A cysteine on an accessible strand, with an arginine nearby, marks the site studied here on an SCP domain-containing protein from Paracoccus. Every structure and outcome described is computed, and none rests on a binding measurement.

Target sequence: MIRLSLAASCILSLAACQVPGLGVTAPQAPAEEALAVECRGEPEAGARLSATVNAARLSEGKTVLAVNVQLDRIALAHACDMARTGRADVAGSNGSNVVDRARSVGYPTCGVVQLVGAGGTPEGTVAAWLVPGPLREQVLGQLSYQIGSGVARGADGRLWHSTVLGNNCR

Starting minibinder, 65 residues: MLWSFSYRGDDYDFEVLDVDEDGDPVLSDNVEVRGRDSDDDYTLEDVSDEELEEFKRYFRRFRRR

Here is the predicted structure of the unmutated complex.
């Protein structure tokens, strides 16, 4: 999942540029473009998502991350995007990655990582991320100092979860 | 964790998996490059030794608080 396998395969088919049936090649999203999705989301669930990550970090002897309004904003926008598309994916529907989105809101981006989940609760989502493996390493990582989270409900009634952990160059 | 790095007009996102004993990043093969002349098919093997050493210097500087 953390590896580029999904992106490399999809991106390599720049064949979209070579299929001119519509007279338009599929454009690449601008590097700093924010997602153009607005929704209120589930603010209480978003707060629980961040709190649950921090509780897990504290219990493992890791630093507690500072809640950051810019990361909250992009995490919610992405949760809304996933709820609309029905896909649990760290890539934005506009082709943006989490660095693009962090830059678009002025977050000083040395490093960012995004974790996502579909369905269940914030607590259940964090439990799934903490299963031994690469996502657990990101949740408990010591390179991050800030956190933002958002949760949005999709048409199917499921909650779509998004958390961004970051290092703002300090 | 994706680490953003700009060098000589190219804009890189390196995927850092871990930090080694020397404080250097352990990188996946995944690299995205942006800019006016960037290529979407870029991987770690396409990154020059000079670019990698500059990224490692940048990473060591900013991985701390």
């Amino acid at each position: 999942m953390i590896r580029l396998s999904l992106a490399a395969s999809c991106i390599l088919s720049l064949a979209a540029c070579q299929v001119p049936g519509l007279g338009v090649t599929a454009p690449q999203a601008p590097a700093e473009e924010a997602l153009a999705v607005e929704c209120r989301g589930e603010p209480e669930a978003g707060a629980r998502l961040s709190a649950t990550v921090n509780a897990a970090r504290l219990s493992e002897g890791k630093t507690v991350l500072a809640v950051n309004v810019q990361l909250d904003r992009i995490a919610l926008a992405h949760a809304c995007d996933m709820a609309r598309t029905g896909r649990a994916d760290v890539a934005g529907s506009n082709g943006s990655n989490v660095v693009d989105r962090a830059r678009s809101v002025g977050y000083p981006t040395c490093g960012v990582v995004q974790l996502v989940g579909a369905g269940g609760t914030p607590e259940g989502t964090v439990a799934a991320w903490l299963v031994p493996g690469p996502l657990r390493e990101q949740v408990l990582g010591q390179l991050s100092y800030q956190i933002g989270s958002g949760v949005a409900r999709g048409a199917d009634g499921r909650l779509w979860h998004s958390t961004v952990l970051g290092n703002n160059c300090r | 964790m994706l680490w953003s790095f700009s060098y000589r007009g190219d804009d890189y996102d390196f995927e850092v998996l871990d930090v080694d004993e020397d404080g250097d990043p352990v990188l996946s093969d995944n690299v995205e490059v942006r800019g006016r002349d960037s290529d979407d098919d870029y991987t770690l093997e396409d990154v020059s030794d000079e670019e990698l050493e500059e990224f490692k210097r940048y990473f060591r500087r900013f991985r701390r608080r």

The binder's first strand pairs with the backbone of target Cys110 and Val112, while its helix lies against target Cys110, Leu143 and Cys169. Each design alters the template, the best binder so far.

## Design 1: p.Phe62Gln

Phe62, in the binder's helix, rests on target Cys110 and Cys169, and its backbone hydrogen-bonds to target Asn167. With glutamine here, computed binding goes down sharply. Only the Cys110 contact survives, suggesting that a flexible amide covers these nonpolar sulfur-bearing residues less well than a ring.

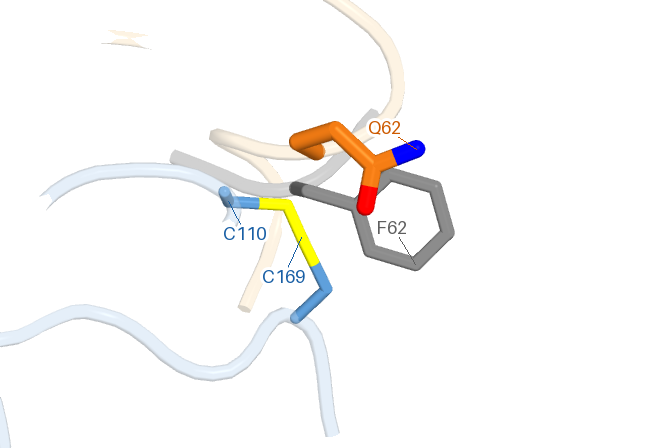
The p.Phe62Gln change, with the old side chain gray, the new one orange, and target Cys110 and Cys169 blue. Dashes in these pictures mark polar contacts in a single prediction; the text goes by what most predictions agree on, which may be fewer bonds.

## Design 2: p.Met1Phe and p.Arg63Leu

Binder Met1 nestles among target Gly111, Val112, Val113, Leu143, Ser144 and Gly166; helical Arg63 grazes target Leu143, Tyr145 and Asn167. The pair comes out far behind in the prediction. Phe1 adds target Leu165 and Asn167, while Leu63 brushes only Leu143. The binder shifts and Phe62 loses its hydrogen bond. A rigid ring may fit less well than methionine, though either change could be responsible.

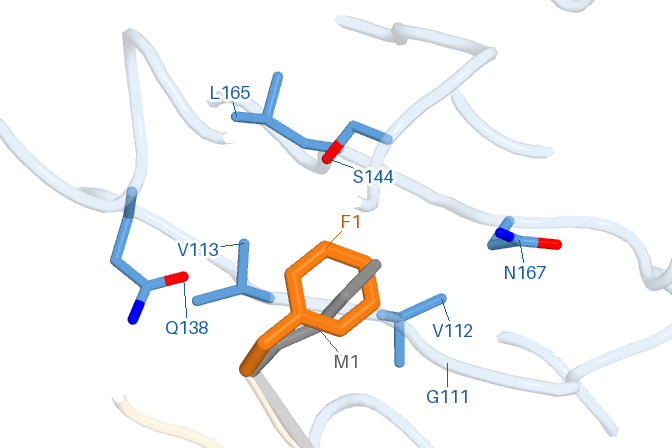
The p.Met1Phe change among target Gly111, Val112, Val113, Gln138, Ser144, Leu165 and Asn167.

## Design 3: p.Val16Ala

Val16, on the binder's second strand, only skims target Gln138 and Leu143. Computed binding drops steeply with alanine. The same faint contacts remain, so they do not explain the result; valine's stronger preference for strands may support the binder's fold.

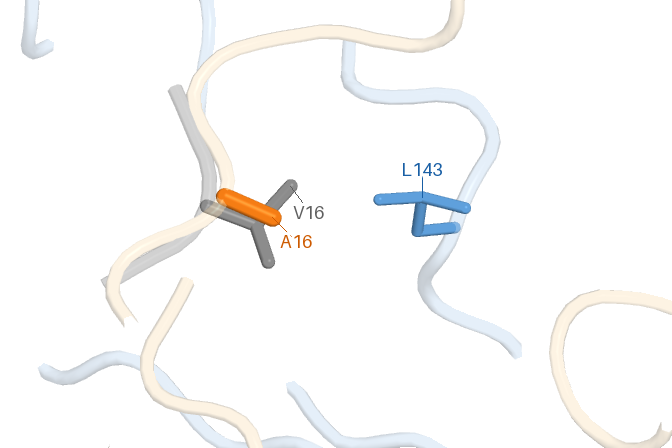
The p.Val16Ala change beside target Leu143.

## Design 4: p.Ser6Leu

Ser6, on the binder's first strand, lightly touches target Arg103. Leucine comes out ahead in the prediction and enters the template. It has no lasting target contact, but binder Ser4 trades its hydrogen bond to Arg103 for one to the backbone of target Thr109. The benefit may be indirect, perhaps through a steadier strand.

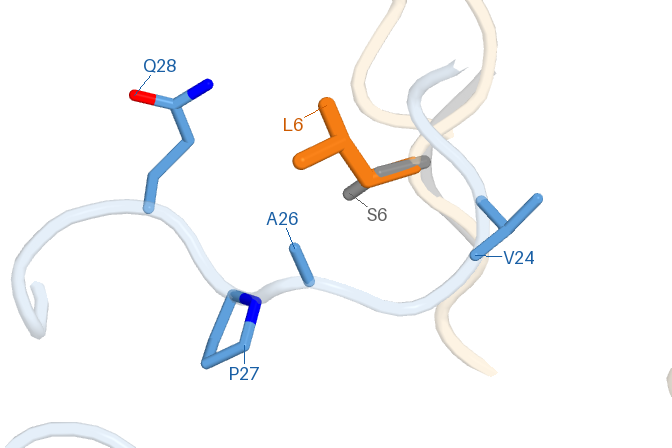
The p.Ser6Leu change with target Val24, Ala26, Pro27 and Gln28, the old binder overlaid on the new pose.

## Design 5: p.Phe62Ile and p.Arg63Lys

In the template's helix, Phe62 covers target Cys110 and Cys169, and the Arg63 backbone bonds to target Tyr145. Together the changes send computed binding far down. Ile62 keeps only Cys110, Lys63 merely grazes target Leu143, and binder Arg34 loses its bond to target Asn97. The resemblance to design 1 points toward the missing ring, without excluding a cost from lysine.

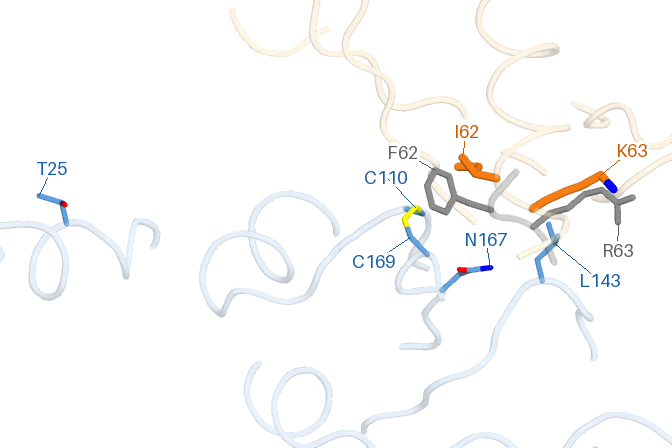
The p.Phe62Ile and p.Arg63Lys changes with target Thr25, Cys110, Leu143, Asn167 and Cys169.

## Design 6: p.Arg8Asn and p.Phe59Tyr

Binder loop residue Arg8 has no stable target partner, while helical Phe59 leans on target Leu143. The prediction puts this design far behind. Asn8 is likewise unengaged and Tyr59 still meets Leu143, but the binder moves and its Val19 leaves that leucine. A hydroxyl may be unwelcome in this hydrophobic cluster, although the loop change could also matter.

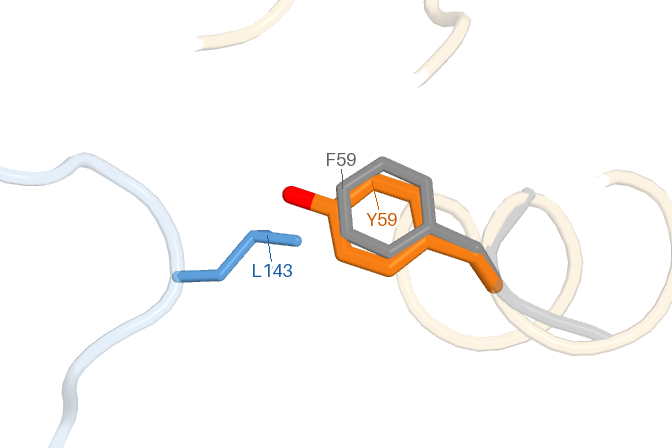
The p.Phe59Tyr change beside target Leu143, the old binder overlaid on the new pose.

## Design 7: p.Trp3Val

Trp3, on the binder's first strand, spans target Cys110, Gly111 and Asn167. Computed binding falls heavily with valine, which reaches only Cys110. The binder shifts, Ser4 moves its backbone pairing from target Cys110 to Thr109, and Phe62 loses its hydrogen bond. The broad indole probably holds the strand in register.

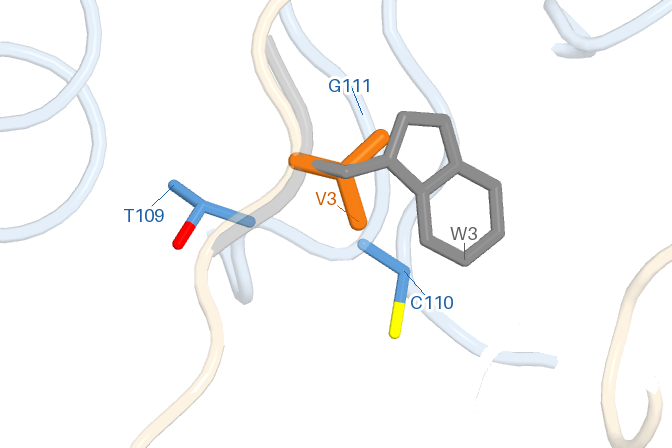
The p.Trp3Val change with target Thr109, Cys110 and Gly111, the old binder overlaid on the new pose.

## Design 8: p.Arg63Ala

Arg63, at the end of the binder's helix, bonds to target Tyr145 through its backbone. Alanine leaves computed binding about level, and the template keeps arginine. The Ala63 backbone bonds to target Asn167 instead, suggesting that the long charged side chain contributes little.

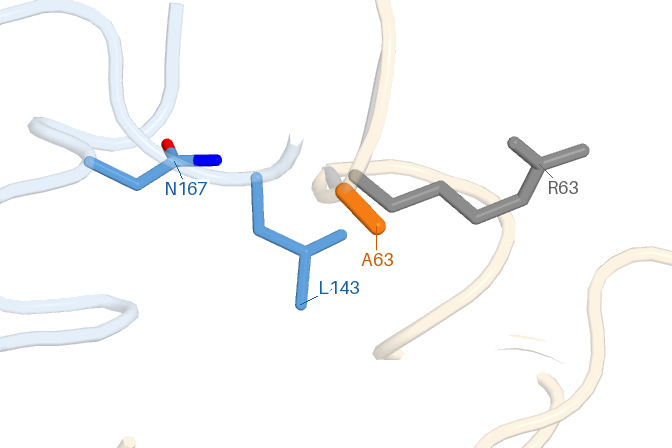
The p.Arg63Ala change near target Leu143 and Asn167.

## Design 9: p.Ser4Asp

Binder Ser4 pairs backbone to backbone with target Cys110, and its hydroxyl bonds to the main chain of target Thr109. Aspartate comes out far behind in the prediction. It keeps the pairing, touches target Val99 and Thr109, and gains a salt bridge to target Arg103, but loses the Thr109 bond. The bridge may not repay the cost of confining a charge where a small hydrogen-bond donor fits.

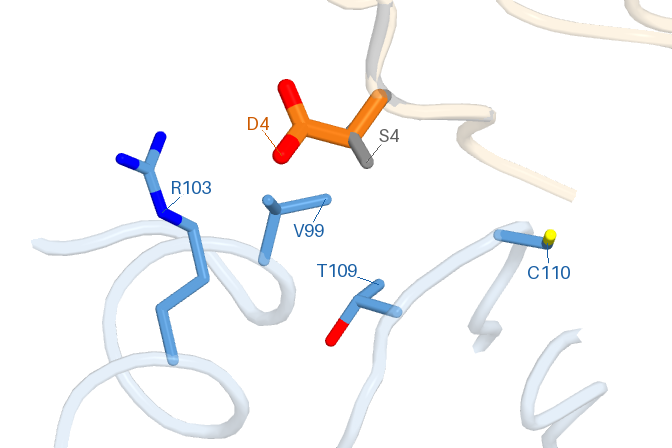
The p.Ser4Asp change with target Val99, Arg103, Thr109 and Cys110, the old binder overlaid on the new pose.

## Design 10: p.Ser4Ala and p.Phe62Tyr

Binder Ser4 bonds to target Thr109 and Cys110, while Phe62 lies over target Cys110 and Cys169. Computed binding goes down greatly. The model cannot place the binder reliably, so new contacts are unknown. Removing a bonding hydroxyl from the strand or adding one near the cysteines could each be costly.

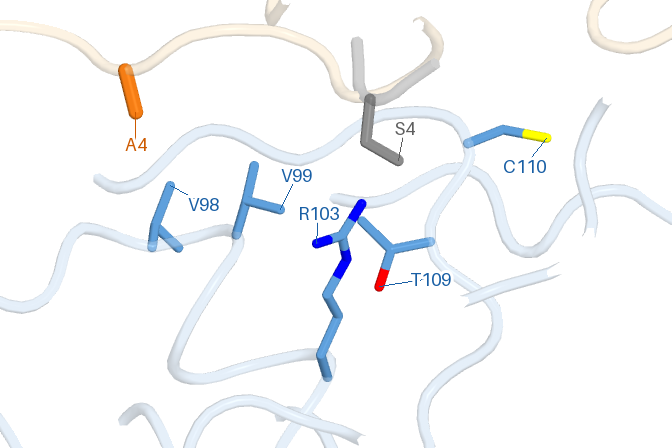
The p.Ser4Ala change with target Val98, Val99, Arg103, Thr109 and Cys110, overlaid on the template's pose.

## Design 11: p.Phe62Ile and p.Arg65Gln

Binder Phe62 contacts the same two target cysteines, and terminal Arg65 brushes target Tyr145. In the prediction, this combination finishes far behind. Gln65 finds no lasting partner, and Ile62 again loses target Cys169 and Asn167, although binder Ser4 regains its bond to target Arg103. The recurring pattern suggests that hydrophobicity alone cannot replace the ring's shape.

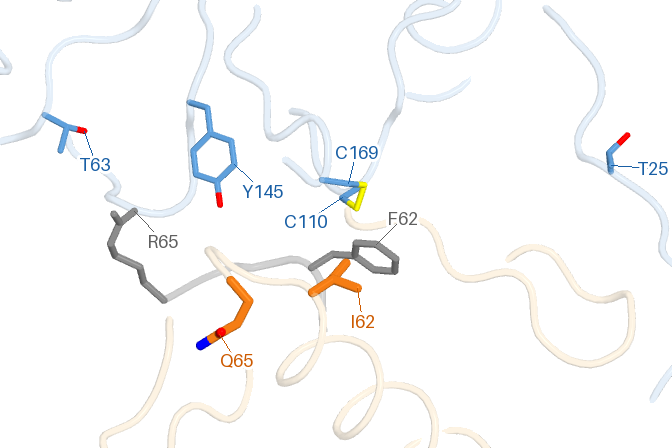
The p.Phe62Ile and p.Arg65Gln changes with target Thr25, Thr63, Cys110, Tyr145 and Cys169.

## Design 12: p.Ser4Ala and p.Leu6Phe

On the binder's first strand, Ser4 bonds to target Thr109 and Cys110, while Leu6 lacks a steady partner. A large fall in computed binding follows, and no dependable arrangement emerges. Sharing alanine with design 10 casts suspicion on the lost hydroxyl, but neither design isolates it.

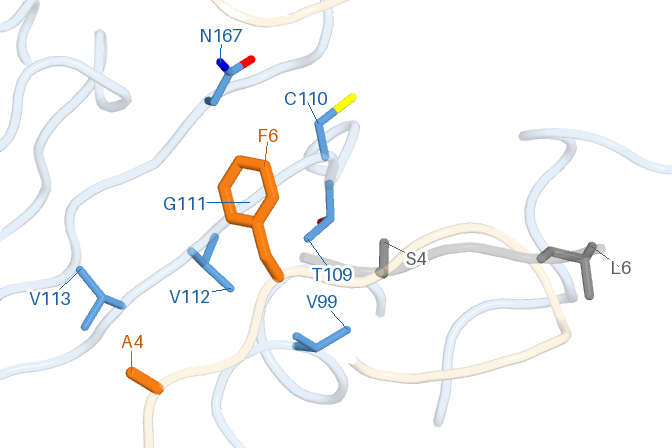
The p.Ser4Ala and p.Leu6Phe changes with target Val99, Thr109 through Val113, and Asn167, overlaid on the template's pose.

## Design 13: p.Leu6Phe and p.Arg8Phe

Neither Leu6, on the binder's first strand, nor Arg8, in the following loop, consistently touches the target. The double change lands far behind in the prediction. Its placement is uncertain, leaving no contacts to explain why. The added rings might disturb the turn between the binder's first two strands.

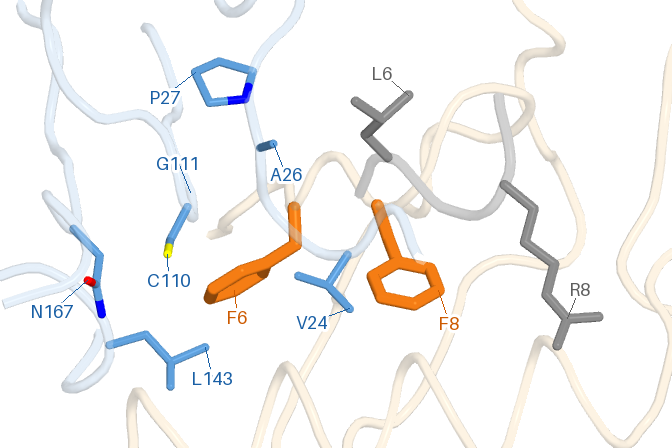
The p.Leu6Phe and p.Arg8Phe changes with target Val24, Ala26, Pro27, Cys110 and Leu143, overlaid on the template's pose.

## Design 14: p.Asp11Trp and p.Tyr58Gln

Asp11, on the binder's second strand, forms a salt bridge with target Arg103; helical Tyr58 skims target Thr109 and Cys110. Computed binding goes down by a wide margin. Trp11 lies against target Ala29, Pro30 and Arg103, Gln58 has no steady contact, and binder Ser4 and Phe62 lose their respective bonds to target Thr109 and Asn167. The missing charge pair is a plausible cause, as is the lost tyrosine ring.

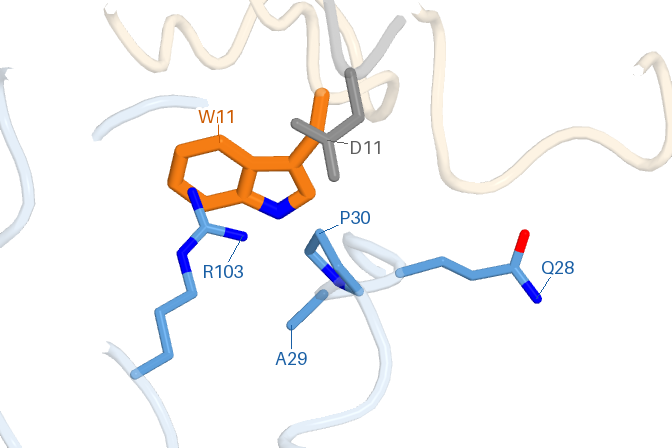
The p.Asp11Trp change with target Gln28, Ala29, Pro30 and Arg103.

## Design 15: p.Glu32Phe and p.Arg65Met

Glu32, on the binder's fourth strand, bonds to target Asn97 in the starting design but has no steady partner in the template; Arg65 grazes target Tyr145. Computed binding goes up, and both changes join the template. Phe32 just reaches Asn97, and Met65 makes no lasting contact. Binder Phe5 now meets target Gly21, while Ser4 bonds to target Arg103 and rests against Thr109 instead of bonding to it. The gain appears indirect and cannot be assigned to either change.

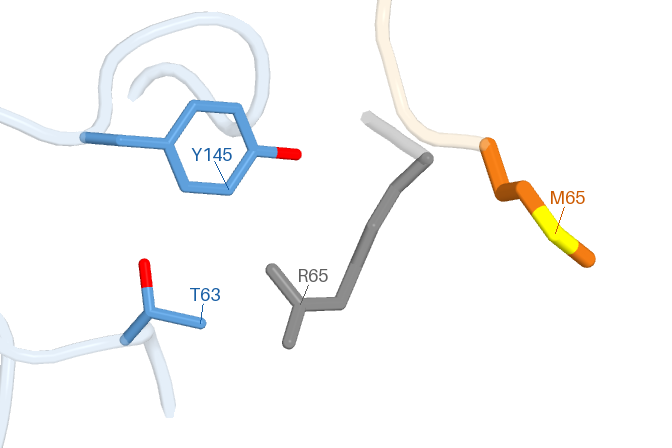
The p.Arg65Met change near target Thr63 and Tyr145.

## Design 16: p.Leu2Ala and p.Phe5His

On the binder's first strand, Leu2 touches target Val99 and pairs with the backbone of target Val112, while Phe5 meets target Gly21. This design comes out far behind in the prediction, without a trustworthy bound position. Both changes reduce hydrophobic surface, which may loosen the interface or the binder's own fold.

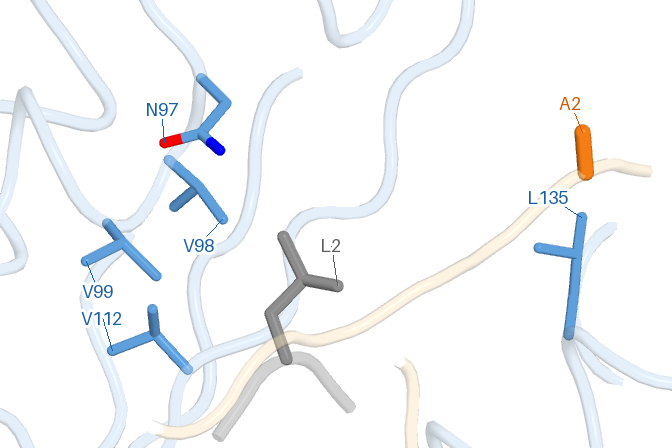
The p.Leu2Ala change with target Asn97, Val98, Val99, Val112 and Leu135, overlaid on the template's pose.

## What the predictions favor

Design 15 is the best overall and comes out far ahead of the start in the prediction, carrying p.Ser6Leu, p.Glu32Phe and p.Arg65Met.

Final sequence: MLWSFLYRGDDYDFEVLDVDEDGDPVLSDNVFVRGRDSDDDYTLEDVSDEELEEFKRYFRRFRRM

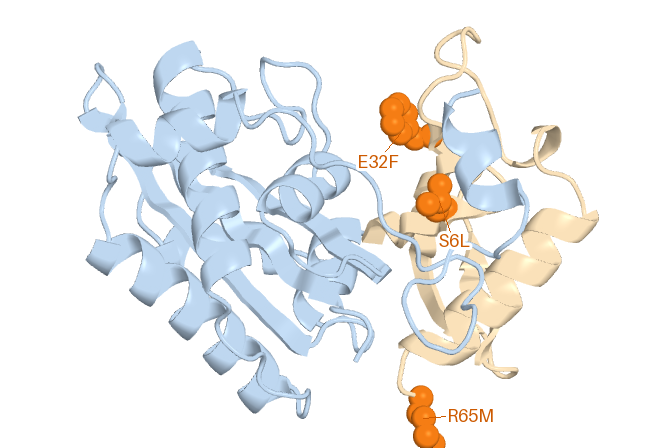
The final complex, with the target pale blue, the binder pale orange, and side chains that differ from the start as orange spheres.

In the final model, the target loop from Val19 to Gly23 also lies against binder Phe5, Leu6, Tyr7, Tyr58, Arg61 and Phe62, with Leu6 pairing with the backbone of target Gly21.

The predictions favor a binder strand paired with target Val112 and Cys110 through positions 2 and 4. Its preferred side chains are a broad tryptophan at 3 and a small, neutral serine at 4 and, on the weaker evidence of paired changes, flexible methionine at 1 and hydrophobic residues at 2 and 5. The helix does best with Phe62 over the target cysteines and Phe59 against target Leu143. Binder Asp11 and Arg34 supply opposite charges for target Arg103 and Asp100, and binder Asp13 hydrogen-bonds to target Asn97.

The predictions disfavor shrinking binder Trp3 or Val16, placing aspartate at 4, or removing the ring at 62; both designs with phenylalanine at 6 also fall far behind. Position 63 tolerates alanine. The computed gains come from hydrophobic replacements at positions with little initial involvement in the template's interface, leaving the central contacts in place.